# Substitutions in a minibinder against a plasmid stabilization protein

The target is a plasmid stabilization system protein from Burkholderiales.

Target sequence: MKTVFLDPVRQDLQDFRRYVINKFGGTAWKATRDKIADAVADIEASPRKGATPPELVDFRMTGYYEVVSGTNRIIYKVDDDTIYVHLVVDTRSDLEDILARRLFRI

Starting binder: SRRRPNSLDYSARRRGGVVYLTVTLVYRGRTLTVRARAPDDGPLTITVSIDGRRVSARRRGRNLVVRVARRDVDINLDYLDLLIAAPRRRLR

A model of the two together, with the target as the first chain:
């Protein structure tokens, strides 16, 4: 299995890193990064063991999964032997609002 | 530096086995609107408008690309699919 972070996610992680380092310091960021990396490794080991995001239950879209890592939801799609990470977002965030904001890339 | 925030709004409804989604972005003084019609049993239809006028979009991989005020704006089809699906627990 290989993992691809979509470009909006890469940008969001860079912004998140900057925020965490500025607010809480480099040690806090390293801990957060390591938790995300561990979650990705778990996903690669068992991609289809993740839950279906509650927002997507009973929709025709198959292959979307989520895992929770600390306060982060990792929402990904499994397509053949590739894992596409679509979102890494805070568990308390409004998913619909985030998706609407991610729709446009400028 | 000073920045004007872009305005973004969306609405979704489900009616007769079809999800209707409208997402509107105000960008550089123009109003870009994406409308999606997503029937349970049929193909997704996407219409893009600028200032109320329908425009053509180019397909580039998983994105539609639209020119708005001399700038390219990408519309990510994967996020559109997720956004169409996400309101289902609120909609009937």

All structures and effects on binding described here are computed, not measured.

1. L82Y + A85P. In the binder's helix, Leu82 touches target Leu56, Met61, Tyr64, His86 and Leu99, while Ala85 meets target Leu56, Phe59 and Met61. The mutant scores far below the starting binder, which remains the working design. No reliable complex emerges. Tyrosine may overfill a largely nonpolar pocket, proline may disrupt the helix, or both.

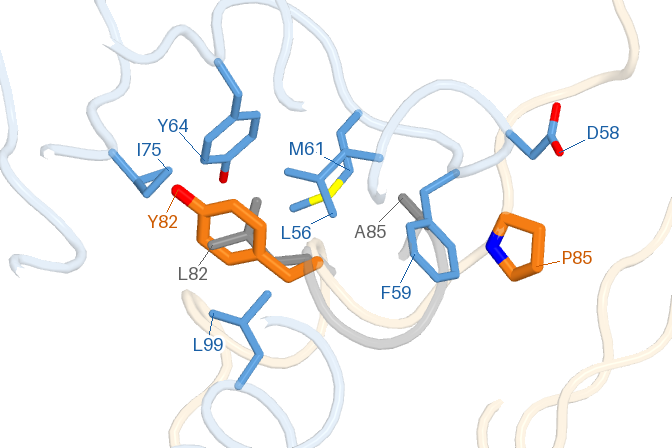
L82Y + A85P near target Leu56, Phe59, Met61 and Tyr64, with old side chains gray, new ones orange and target residues blue. Throughout, dashed lines are the polar contacts of just the one model drawn; the text counts only contacts that most of the models share.

2. R3A + D74S. The binder's loop residue Arg3 has no lasting partner; its strand residue Asp74 lies against target Arg105, their backbones hydrogen-bonded. Predicted affinity is essentially unchanged, and neither substitution is kept. Ser74 retains the hydrogen bond without the packing, suggesting that the aspartate side chain adds little.

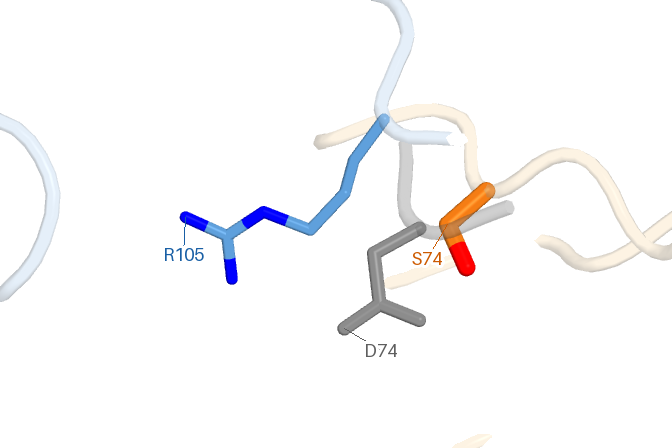
D74S beside target Arg105.

3. I75H + I84F. The binder's strand residue Ile75 rests on target Leu103 and Phe104, and its helical Ile84 on target Phe59. The pair is expected to reduce affinity sharply and is discarded. The binder cannot be placed with confidence. Polar histidine probably suits the hydrophobic patch poorly, though phenylalanine's bulk could also contribute.

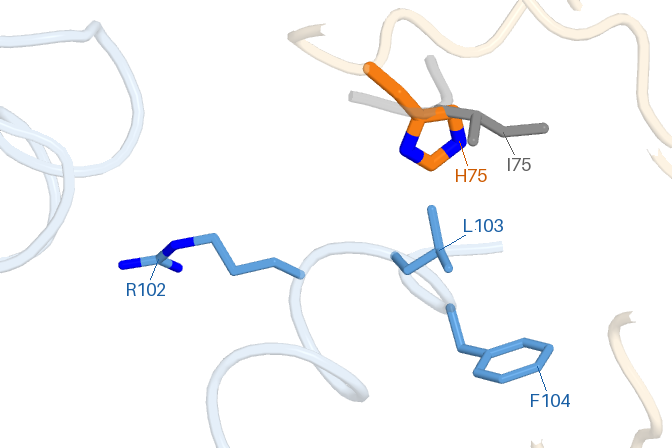
I75H with target Arg102, Leu103 and Phe104.

4. D41S + R62P. In the binder's loops, Asp41 grazes target Arg60, and Arg62 grazes target Asp79 and Tyr84. The mutant scores level with the working design and is set aside. Ser41 stays marginal, Pro62 has no persistent contact, and binder Pro87 loses its packing against target Glu96. These contacts appear to matter little.

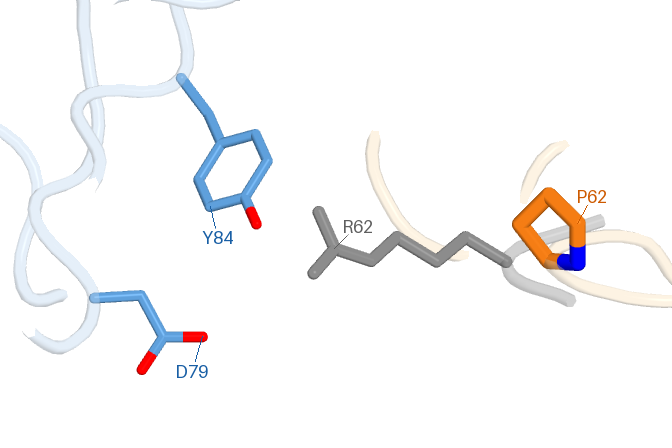
R62P near target Asp79 and Tyr84.

5. P39K. Pro39, on a binder strand, only brushes target Arg60. Performance in silico is about the same, so proline stays. Lys39 finds no stable partner, as befits a peripheral site. Binder Asp74 gains a salt bridge to target Arg105 while binder Pro87 loosens from target Glu96, with no evident net effect.

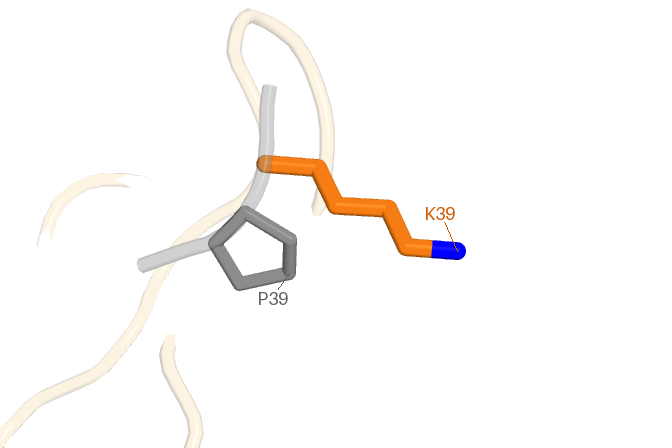
P39K, with no target residue close enough to draw.

6. V34M + I75W. Both binder strand residues contact target Phe104, and Ile75 also reaches target Leu103. The mutant underperforms in silico and is dropped. Its binding geometry is uncertain. The space around target Phe104 may be too tight for one or both larger side chains.

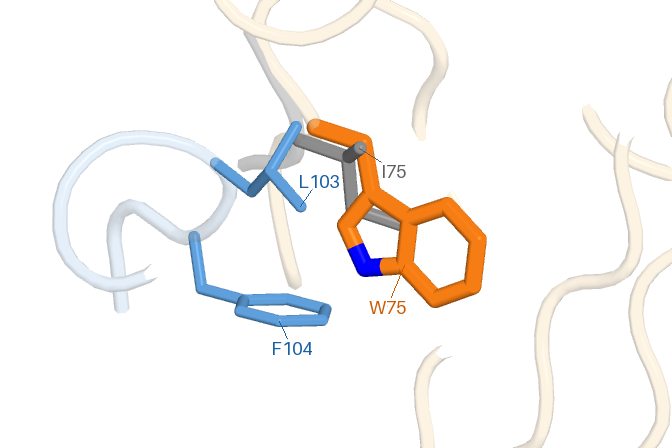
I75W beside target Leu103 and Phe104.

7. D74S + R89A. Binder Asp74 pairs with target Arg105, while Arg89 in the binder's helix lightly touches target Glu55. Predicted affinity holds steady, and the working design stands. Ser74 again preserves the backbone bond, Ala89 has no regular contact, and binder Asp81 slips off target Met61. Neither replaced charge seems necessary here.

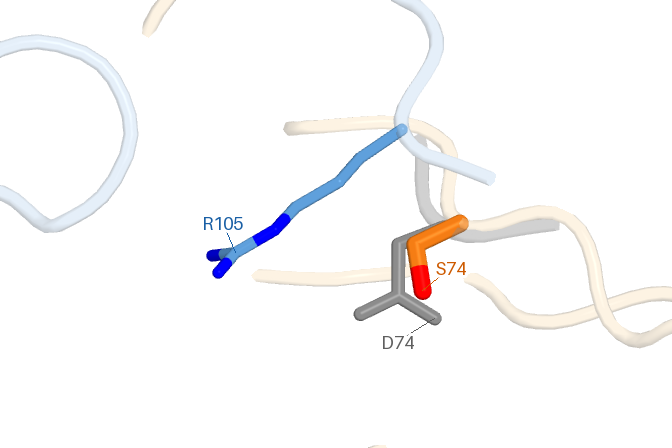
D74S with target Arg105.

8. Y79E + A85N. The binder's helical Tyr79 sits among target Pro8, His86, Leu87, Leu99 and Arg102, hydrogen-bonding to the backbone of that histidine. Binder Ala85 faces target Leu56, Phe59 and Met61. Predicted affinity is much lower, and the pair is rejected. No dependable arrangement is found, but both substitutions plausibly push polar groups against largely nonpolar surfaces.

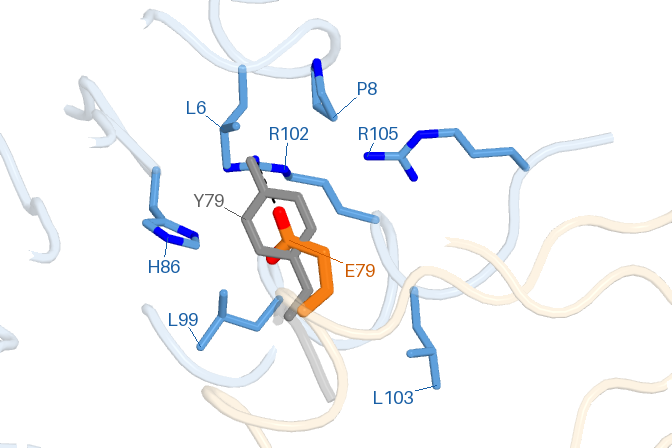
Y79E among target Pro8, His86, Leu99 and Arg102.

9. Y27H + A86V. The binder's strand residue Tyr27 touches target Ile106; its helical Ala86 just reaches target Glu55, Leu56, Glu96 and Leu99. The mutant scores above the working design and replaces it. His27 keeps the same partner, and Val86 packs against target Glu55, Leu95 and Glu96, although binder Asp81 and Pro87 lose packing. Valine may fill space that alanine leaves empty, but its effect is not separated from histidine's.

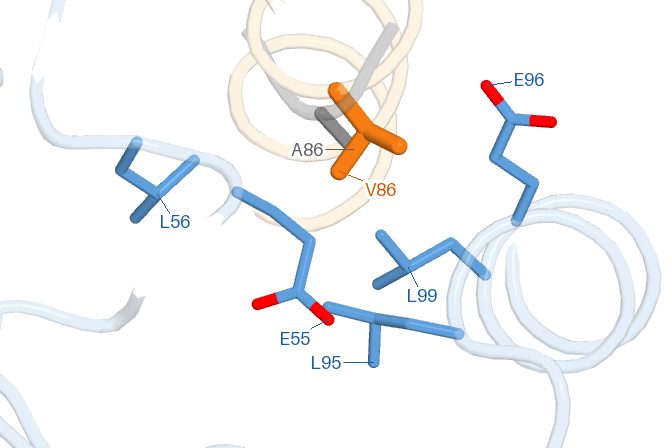
A86V among target Glu55, Leu56, Leu95, Glu96 and Leu99.

10. P87L. Pro87 in the binder's helix now only skims target Glu96. The substitution is expected to enhance affinity and is carried forward. Leu87 packs against that glutamate, and binder Arg89 gains a salt bridge to target Asp58, while binder Leu8 and Tyr10 lose contact with target Arg101 and Asp97, respectively. Leucine probably helps both by adding surface and by restoring a backbone NH that can steady the helix.

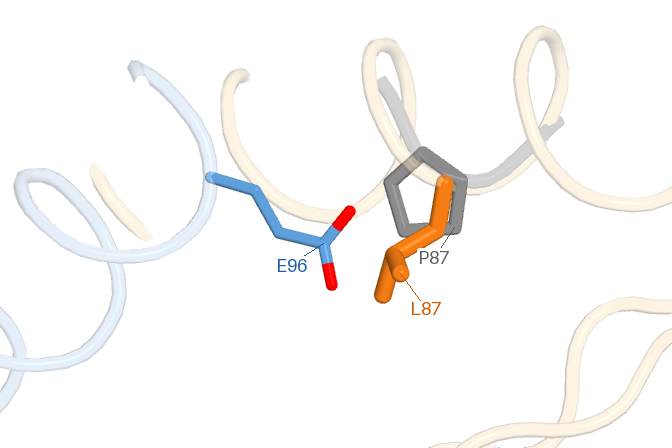
P87L beside target Glu96.

11. I75K + Y79E. Binder Ile75 covers target Leu103 and Phe104; binder Tyr79 contacts target Pro8, Leu87, Leu99, Arg102 and the His86 backbone. The mutant greatly underperforms in silico and is not kept. Lys75 hydrogen-bonds to the backbone of target Arg102 and Leu103, and Glu79 forms a hydrogen bond with target His86 and a salt bridge with target Arg102. However, binder positions 73 and 75 leave target Phe104, binder His27 leaves target Ile106, and the backbone bond to target Arg105 breaks. The new polar links apparently cannot repay the lost packing and the cost of desolvating two charges.

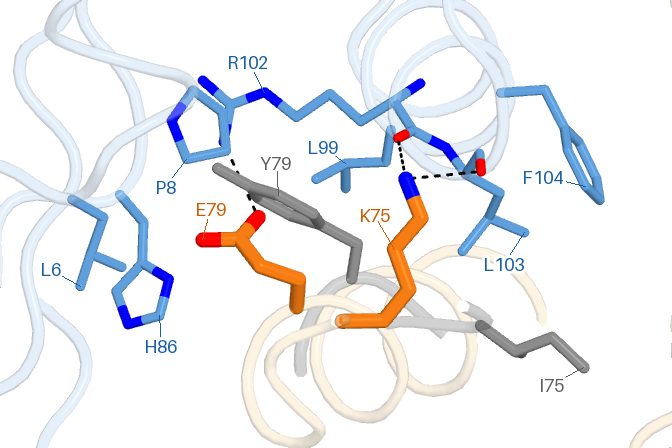
I75K + Y79E near target His86, Arg102, Leu103 and Phe104.

12. D78W + A85W. On the binder's helix, Asp78 touches target His86 and Ala85 touches target Met61. The mutant scores far below the working design and is discarded. Trp78 reaches target Leu6, Tyr84 and His86, while Trp85 meets target Phe59 and Thr62. These contacts do not explain the decline; perhaps one or both rings keep the helix from seating well.

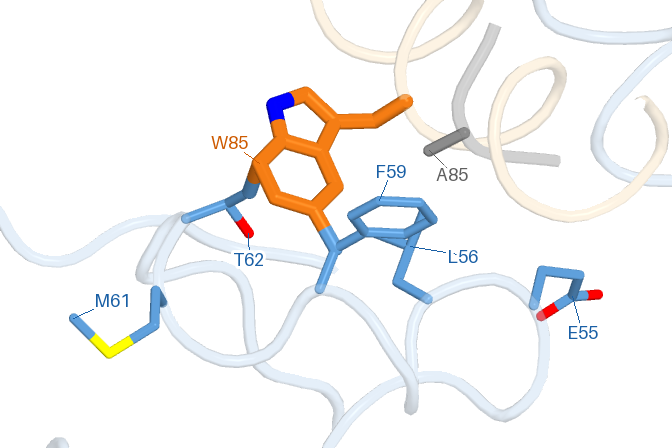
A85W near target Phe59, Met61 and Thr62.

13. D81E. The binder's helical Asp81 makes glancing contact with target Met61. Predicted affinity is similar, so aspartate remains. Glu81 is equally marginal, and binder Leu25 loses contact with target Ile106. The longer side chain seems to reach nothing useful.

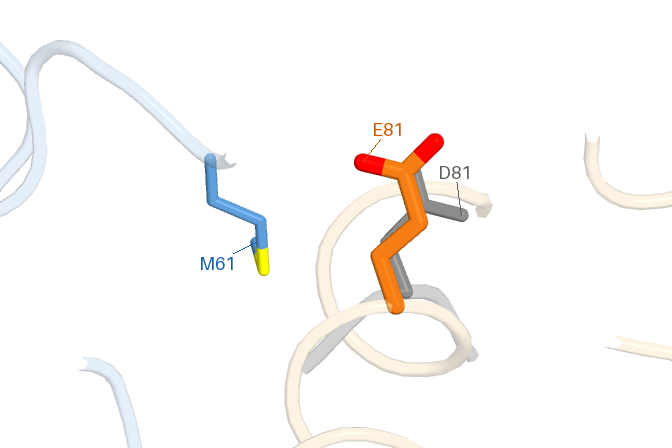
D81E beside target Met61.

14. L83W + R89A. In the binder's helix, Leu83 lies on target Glu96, Leu99 and Ala100. Binder Arg89 touches target Pro54 and Glu55, hydrogen-bonds to that proline's backbone and forms a salt bridge with target Asp58. The mutant outperforms the working design in silico and takes its place. Trp83 keeps leucine's partners, adds target Leu103 and hydrogen-bonds to target Glu96, a bond that binder Tyr10 gives up. Ala89 settles against target Leu56, and among other shifts binder Asp78 and Tyr79 reach target Leu6. The indole's broad face and NH donor offer a likely explanation, but R89A may contribute, since its surroundings have changed since mutant 7.

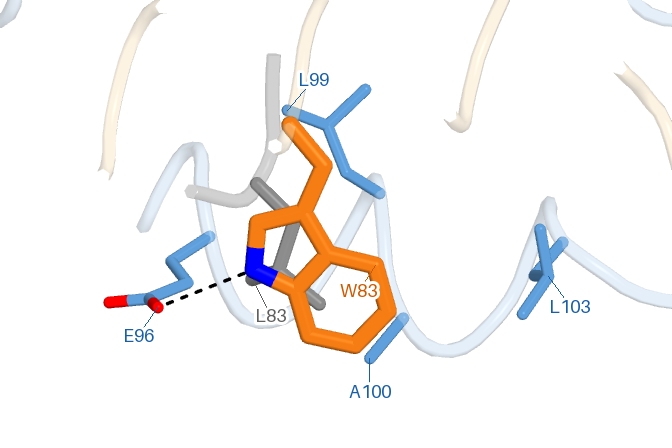
L83W with target Glu96, Leu99, Ala100 and Leu103.

15. D74P. The binder's strand residue Asp74 has both packing and a backbone hydrogen bond with target Arg105. The mutant scores on a par with the working design and is not adopted. Pro74 keeps the packing but loses the bond, as expected without a backbone NH. Binder Val86 gains contact with target Glu96, while binder Trp83 loses target Leu103. This particular hydrogen bond appears dispensable.

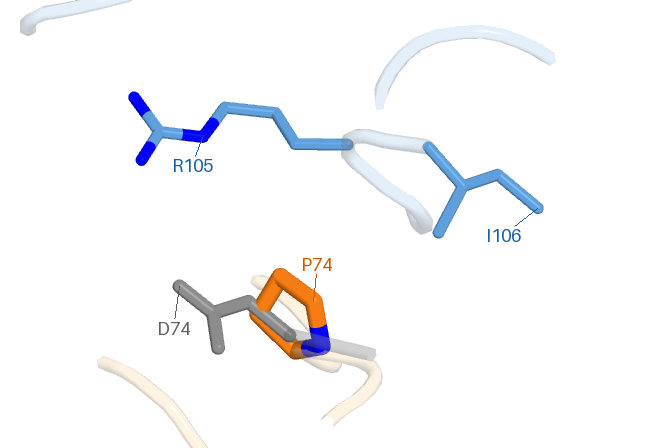
D74P beside target Arg105 and Ile106.

16. R14A + L82R. The binder's strand residue Arg14 scarcely reaches target Phe59. Its helical Leu82 nestles against target Tyr64, His86 and Leu99, with a backbone hydrogen bond to that tyrosine. The pair is expected to reduce affinity greatly and is rejected. The modelled complex is unreliable, but burying a charge at position 82 seems a likelier cause than trimming the peripheral Arg14.

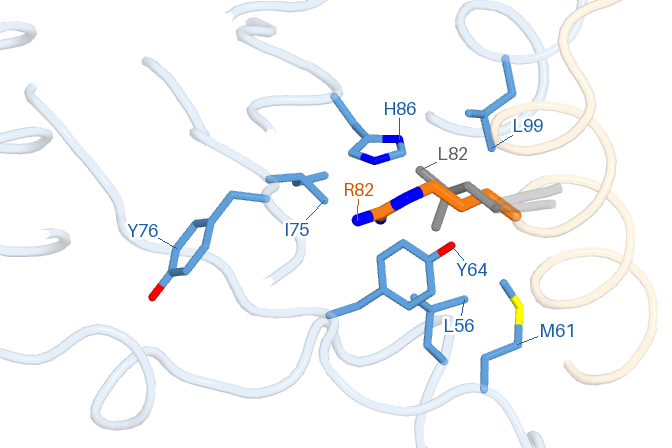
L82R among target Leu56, Met61, Tyr64, His86 and Leu99.

The best design is mutant 14, which carries Y27H + L83W + A86V + P87L + R89A. It scores far above the starting binder, and its interface is predicted with confidence.

Final binder: SRRRPNSLDYSARRRGGVVYLTVTLVHRGRTLTVRARAPDDGPLTITVSIDGRRVSARRRGRNLVVRVARRDVDINLDYLDLWIAVLRARLR

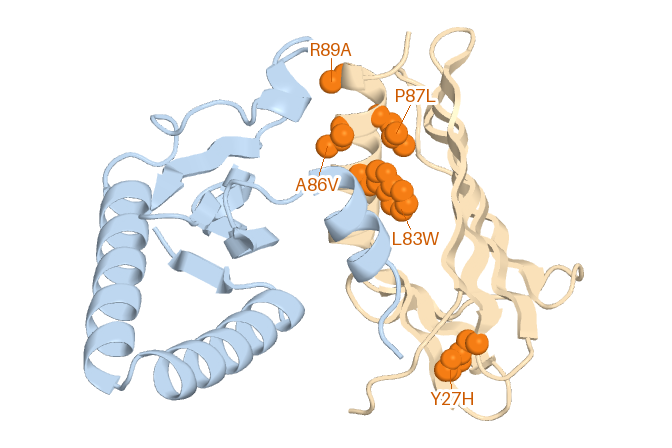
The final complex, with the target pale blue, the binder pale orange and side chains that differ from the start as orange spheres.

The predictions favor a binder that covers two largely hydrophobic regions. Around target Leu103, Phe104 and Ile106, the binder's strands supply aliphatic side chains: Leu8, Val23, Leu25, Leu32, Val34, Val73 and Ile75. Binder Asn76 adds a backbone hydrogen bond to target Leu103.

The binder's helix covers the second region, around target Leu56, Tyr64, His86 and Leu99. Here the favored binder residues are tyrosine at 79, leucine at 82, a large aromatic at 83, a small alanine at 85, valine at 86 and leucine in place of proline at 87. Binder Arg90 supplies a salt bridge to target Glu96.

The predictions disfavor polar or oversized residues at binder positions 75, 82 and 85, proline at 85 and glutamate at 79, although each warning rests on paired substitutions. Binder positions 3, 39, 41, 62, 74 and 81 tolerate the changes tried without benefit. Overall, they favor closely fitted nonpolar packing over polar contacts gained at its expense.